Designing a minibinder against a Patescibacteria nucleotidyltransferase domain

The binder covers a largely nonpolar helical face of its target, a nucleotidyltransferase domain-containing protein from the Patescibacteria group, along with a neighboring strand and loops that carry acidic side chains.

Target sequence: MDQQTLLSDTPKNLIEKYRKVLKANNVAFDKMIVFGSFAKKTQHMASDLDVCVVSKEFGKDAFAEMIMLAKYAAQVDSLIEPHPYSPQDLADKWDPLAHEIRIHGIIIQ

Starting binder, 91 residues: RKEKIKEIKKEVIEKVKEILEKLGYKRVLITEDDNFLTIAGERENDKGALKFAEKLKEEVDEILEEFAEDIEDVSMRVKKNYFILILKLIE

The two are predicted to dock like this:
Amino acid sequence: MDQQTLLSDTPKNLIEKYRKVLKANNVAFDKMIVFGSFAKKTQHMASDLDVCVVSKEFGKDAFAEMIMLAKYAAQVDSLIEPHPYSPQDLADKWDPLAHEIRIHGIIIQ
Amino acid sequence: RKEKIKEIKKEVIEKVKEILEKLGYKRVLITEDDNFLTIAGERENDKGALKFAEKLKEEVDEILEEFAEDIEDVSMRVKKNYFILILKLIE
């Protein structure tokens, strides 16, 4: 029994649209990983869609990177919450969010 | 209609930026694209960060109510050490 959500489309379709927006704006990334409530199937009506965007170009200025990703996400669906990670930062065992992404994340390529 | 969007953006930027500075957000980034406006701020994650984040949300909500007829969609993230507001304005 699936919970009804406020997302404008399925998570898969939203990720596909988000990838297209990023590519159209020359944002280099390697992959996207859905995590959080949607990956664990604990989502409720108002749940954000948590998306880790992995790029070797990230990790230099996390704040600026997150802002850039968020403005493009809002063009697709305001409930998409992007999280920029470099491959190195995603491997950080002391980062609780990186740990959740590694354990529960669903890779969308 | 484009001139009205520019005036709304300018007014919202001024009001939100003033609040961010008052509440100790040291780094403010602003971007504009068509009918979208992004305002973000970063501050230190000190002992008072949560209370400042709560106050920021209250004041920004008041600003958004003032411009409610011009706003189509809002994405707002308010955390201890950063704030992101993205507005989609009615064209």

Every structure here is a computational prediction, and every outcome is calculated from the modelled interface, not measured. All mutations are in the binder, and each mutant is built on, and compared with, the best design so far.

1. Arg27Asn replaces an arginine that forms a salt bridge with target Asp61 and lies against Phe63, while Asp73Asn alters a hydrogen-bond partner of target Ser78. Predicted binding is weaker. Asn27 only grazes Phe63, and Asn73 has no steady contact. Polar contacts appear elsewhere, but apparently do not make up for the lost charge pair and packing.

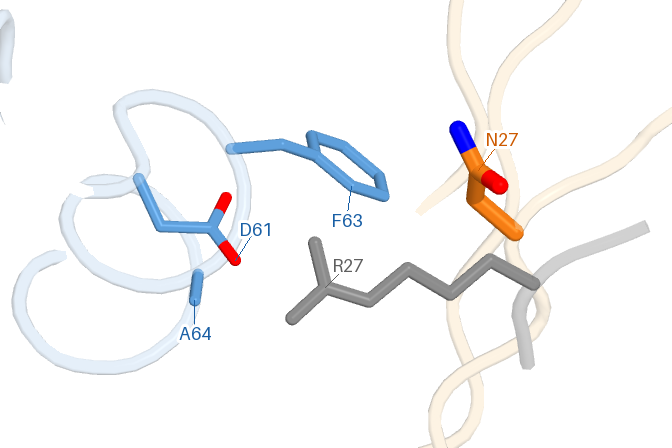
Arg27Asn near target Asp61, Phe63 and Ala64, with the old side chain gray, the new one orange and target residues blue. Here and below, any dashes link polar atoms that lie close in one sampled model; the description keeps to bonds found in a majority of the models.

2. Phe36Trp enlarges a ring resting on target Ala74 and Gln75, and Glu42Leu replaces an acid lying against target Phe63. The mutant is predicted to bind more tightly, and both mutations are kept. The new residues have the same partners. Leucine probably suits the phenyl ring better than a charged group does, and tryptophan may cover more of the helix.

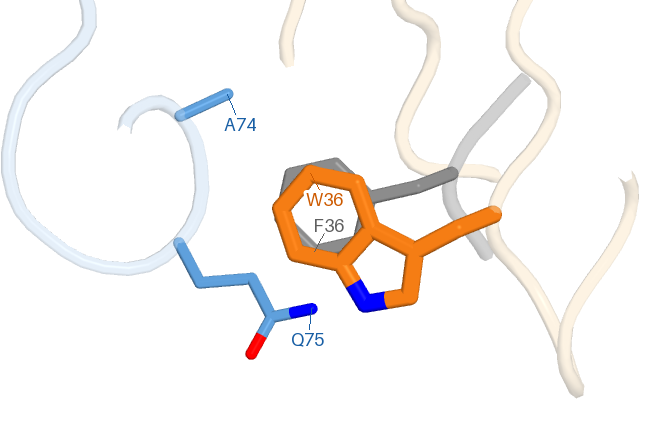
Phe36Trp with target Ala74 and Gln75.

3. Thr38Val changes a residue in slight contact with target Ile67 and Lys71; Lys79Met changes one that forms a salt bridge with target Glu81. The pair ranks far worse. Val38 settles against Lys71, but Met79 hardly reaches Glu81, and binder Tyr82 and Ile84 lose some packing. The missing salt bridge is a plausible cause.

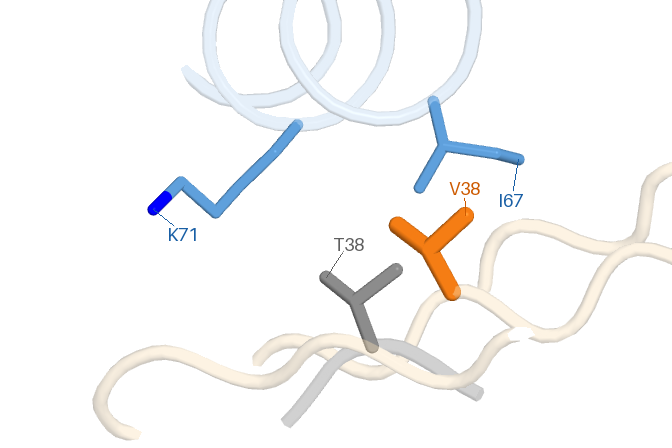
Thr38Val beside target Ile67 and Lys71.

4. Ala40Leu enlarges a side chain nestled against target Phe63 and Ile67, while Leu42Val shortens another neighbor of Phe63. The modelled interaction gets much weaker. The binder can no longer be placed with confidence, so its contacts are unknown. Position 40 may lack room for leucine.

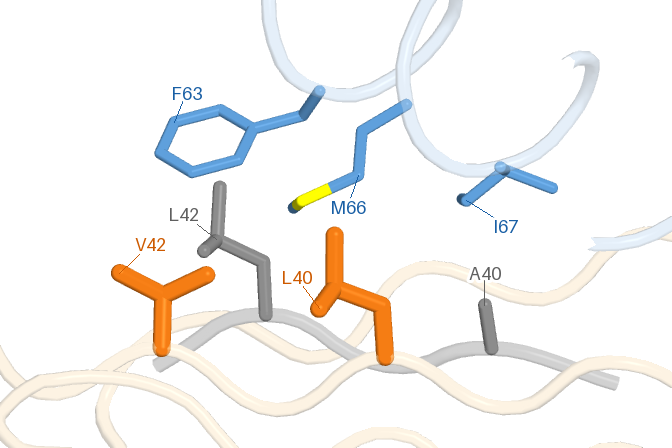
Ala40Leu and Leu42Val with target Phe63, Met66 and Ile67.

5. Leu42Phe puts a ring where leucine meets target Phe63. Arg77Leu replaces an arginine that pairs with target Asp48 and Glu81 and hydrogen-bonds to the backbone of Ser78 and Ile80. Together they are computed to be unfavorable. Phe42 still meets Phe63, but Leu77 merely rests on Glu81. Losing the polar bonds likely outweighs contacts gained elsewhere.

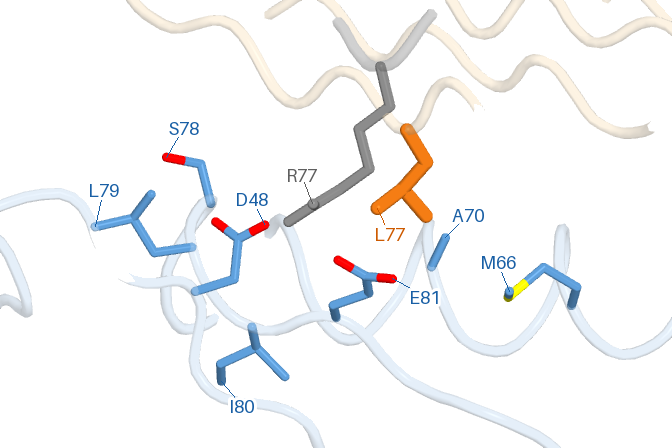
Arg77Leu among target Asp48, Ser78, Ile80 and Glu81.

6. Ala40Glu brings a charge to the alanine's site against target Phe63 and Ile67, and Leu42Gly removes a side chain covering Phe63. Predicted binding is far weaker. No reliable pose emerges, perhaps because an acid is crowded against nonpolar surface just as the leucine's packing disappears.

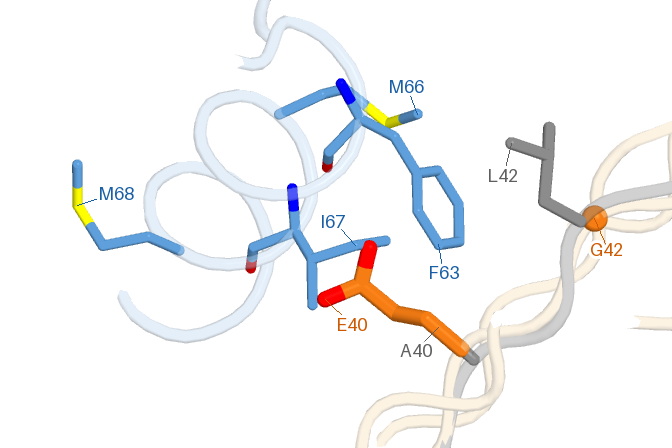
Ala40Glu and Leu42Gly laid onto the earlier design's pose, with target Phe63, Met66 and Ile67.

7. Gly41Met adds a side chain where glycine just brushes target Phe63; Ile86Ala trims one seated on target Ala70 and Ala74. This mutant ranks much worse. Its placement is uncertain. Alanine may leave a gap over the target helix, or methionine may disturb the binder's fold.

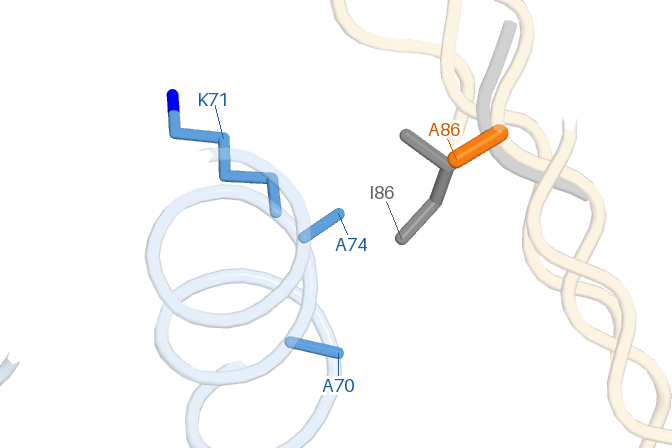
Ile86Ala laid onto the earlier design's pose, with target Ala70, Lys71 and Ala74.

8. Lys79Arg exchanges the basic residue paired with target Glu81, and Ile84Leu reshapes a side chain touching target Met66 and Ile67. The modelled interaction gets stronger, and both mutations carry forward. Arg79 bridges to target Asp48 as well as Glu81, while Leu84 retains only Ile67. Arginine's broader charged group is the likelier contributor, though it is not tested alone.

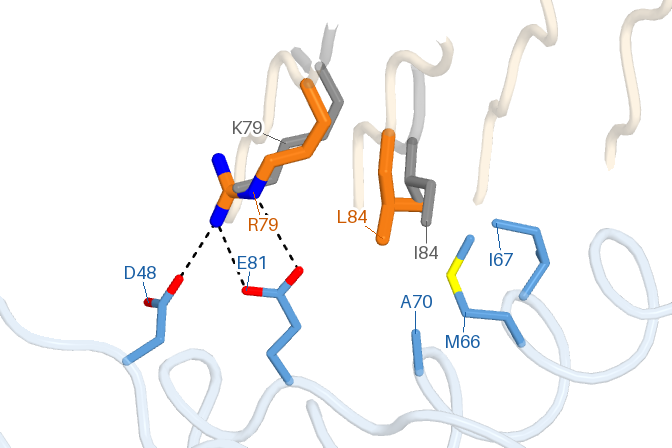
Ile84Leu and Lys79Arg with target Asp48, Met66, Ile67 and Glu81.

9. Gly41Ala and Leu42Asn both lie by target Phe63, which the glycine skims and the leucine presses against. The mutant is predicted to bind more weakly. Contacts look much the same and do not explain this, although a polar amide is plausibly a poorer match for the ring.

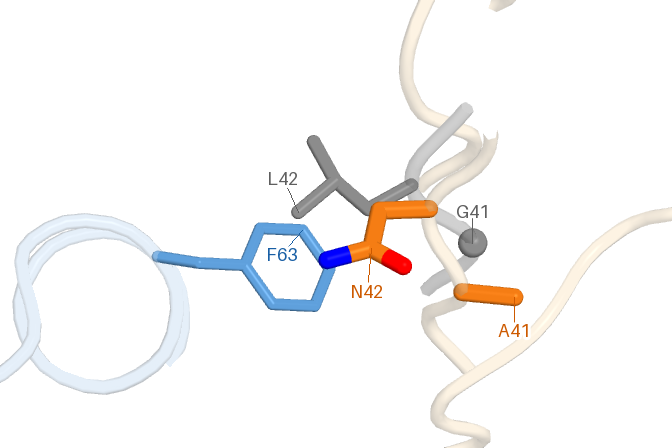
Leu42Asn and Gly41Ala beside target Phe63.

10. Arg79Lys restores lysine where arginine bridges target Asp48 and Glu81, and Ile86Trp enlarges the residue on target Ala70 and Ala74. The combination is computed to be strongly unfavorable. The complex has no dependable arrangement. Because earlier designs accommodate Lys79, suspicion falls mainly on the tryptophan's bulk.

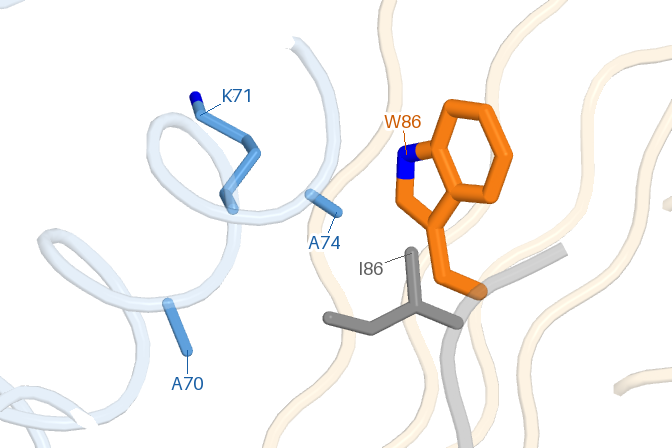
Ile86Trp with target Ala70, Lys71 and Ala74.

11. Leu84Asn makes a neighbor of target Ile67 polar, and Ile86Leu moves the branch of the side chain on target Ala70 and Ala74. Predicted binding is much weaker. Asn84 stays on Ile67, but Leu86 makes only glancing contact, and binder Trp36 and Tyr82 lose some packing. The fit along the target helix seems to loosen.

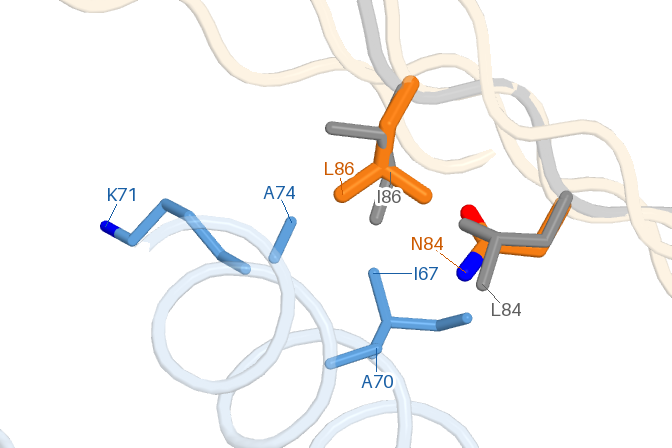
Ile86Leu and Leu84Asn with target Ile67, Ala70, Lys71 and Ala74.

12. Thr31Ile and Ser75Thr enlarge residues that scarcely reach target Lys71 and Ser78, respectively. The mutant ranks better and becomes the best design so far. Ile31 now lies against Lys71, and Thr75 against Ser78. Both are beta-branched, which suits a strand, and either may fill a small gap.

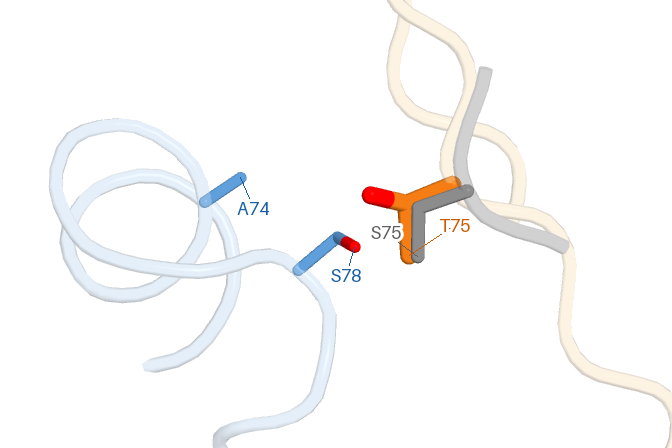
Ser75Thr near target Ala74 and Ser78.

13. Arg43Met, in a loop, and Phe67Tyr, in the binder's second helix, alter residues with no consistent target contact. Predicted binding is essentially unchanged, and neither mutation is kept. The new side chains also stay clear of the target, which probably explains the indifference.

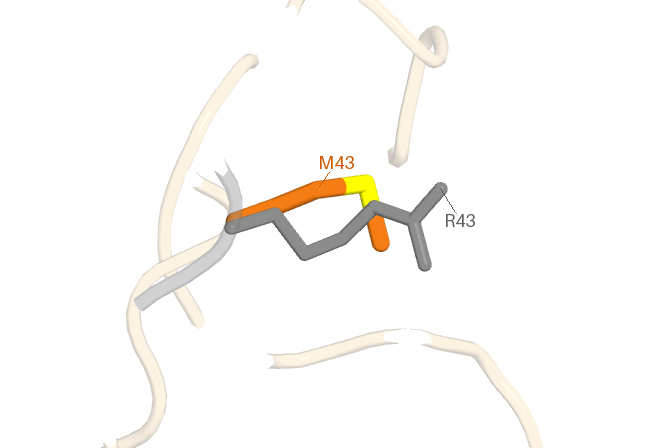
Arg43Met, with no target residue close enough to draw.

14. Leu42Val shortens the residue against target Phe63, and Ile86Tyr places a ring where isoleucine meets target Ala70 and Ala74. The modelled interaction gets far weaker. No trustworthy pose is found. Tyrosine may be too large, like tryptophan, but Val42 also appears in mutant 4 and could share responsibility.

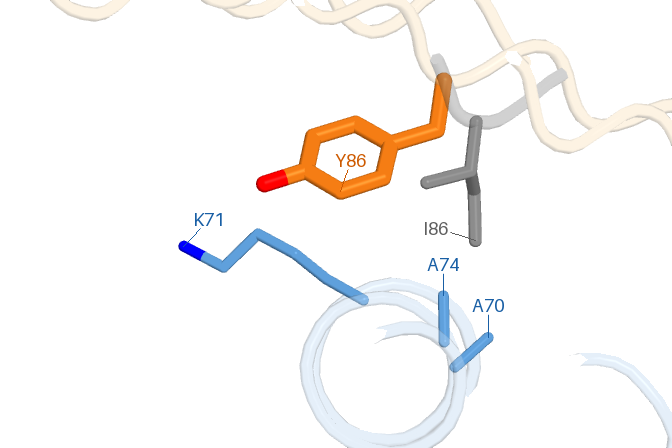
Ile86Tyr with target Ala70, Lys71 and Ala74.

15. Ile30Val trims a residue without steady target contact, and Ala40Gly removes the methyl group touching target Phe63 and Ile67. The mutant ranks about the same and is not carried forward. Val30 stays off the target and Gly40 makes only faint contact. A salt bridge gained between binder Arg77 and target Glu81 may help compensate.

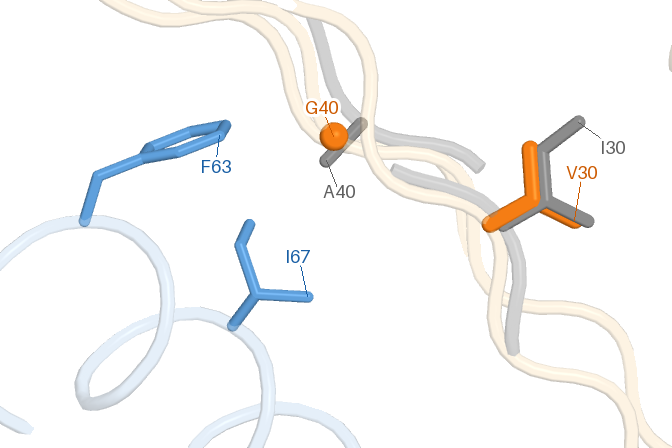
Ala40Gly and Ile30Val with target Phe63 and Ile67.

16. Arg77Asn shortens a residue that rests on target Glu81 and hydrogen-bonds to the backbone of Ser78 and Ile80. Tyr82Val replaces one that leans on target Met66 and hydrogen-bonds to Glu81. The result is weaker predicted binding. Val82 contacts target Phe63 and Met66, but Asn77 finds no steady partner. The lost hydrogen bonds are the probable cost.

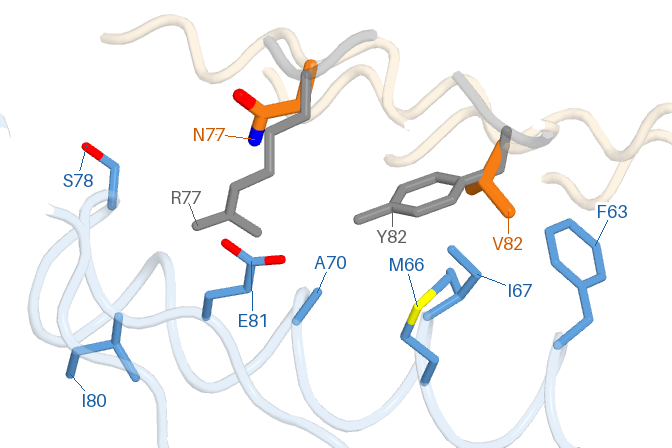
Tyr82Val and Arg77Asn with target Phe63, Met66, Ser78, Ile80 and Glu81.

The best design overall is mutant 12, which carries Thr31Ile, Phe36Trp, Glu42Leu, Ser75Thr, Lys79Arg and Ile84Leu. It ranks far better than the start, and its interface is predicted with confidence.

Final sequence: RKEKIKEIKKEVIEKVKEILEKLGYKRVLIIEDDNWLTIAGLRENDKGALKFAEKLKEEVDEILEEFAEDIEDVTMRVRKNYFLLILKLIE

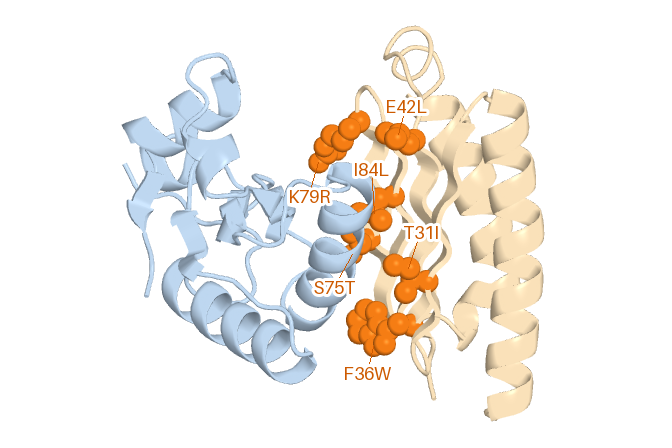
The final complex, with the target pale blue, the binder pale orange and side chains that differ from the start as orange spheres.

Because mutations come in pairs, preferences at single positions are inferences. Over the target helix, the predictions favor closely fitted nonpolar side chains on the binder: Leu29 and Leu42 against target Phe63, a very small residue at position 40, Ile31 against target Lys71, Trp36 over target Ala74 and Gln75, and Ile86 on target Ala70 and Ala74.

Around that patch they favor complementary polar groups. Binder Arg27 pairs with target Asp61, Asp33 with target Lys71, and Arg79 with target Asp48 and Glu81. Binder Arg77 reaches the target's backbone, while Thr75 rests on target Ser78.

The predictions argue against removing positive charge at binder positions 27, 77 or 79, putting bulk or charge at 40, or making 42 small or polar. Position 86 appears especially particular about shape: every mutant that replaces its isoleucine, even with leucine, ranks far worse.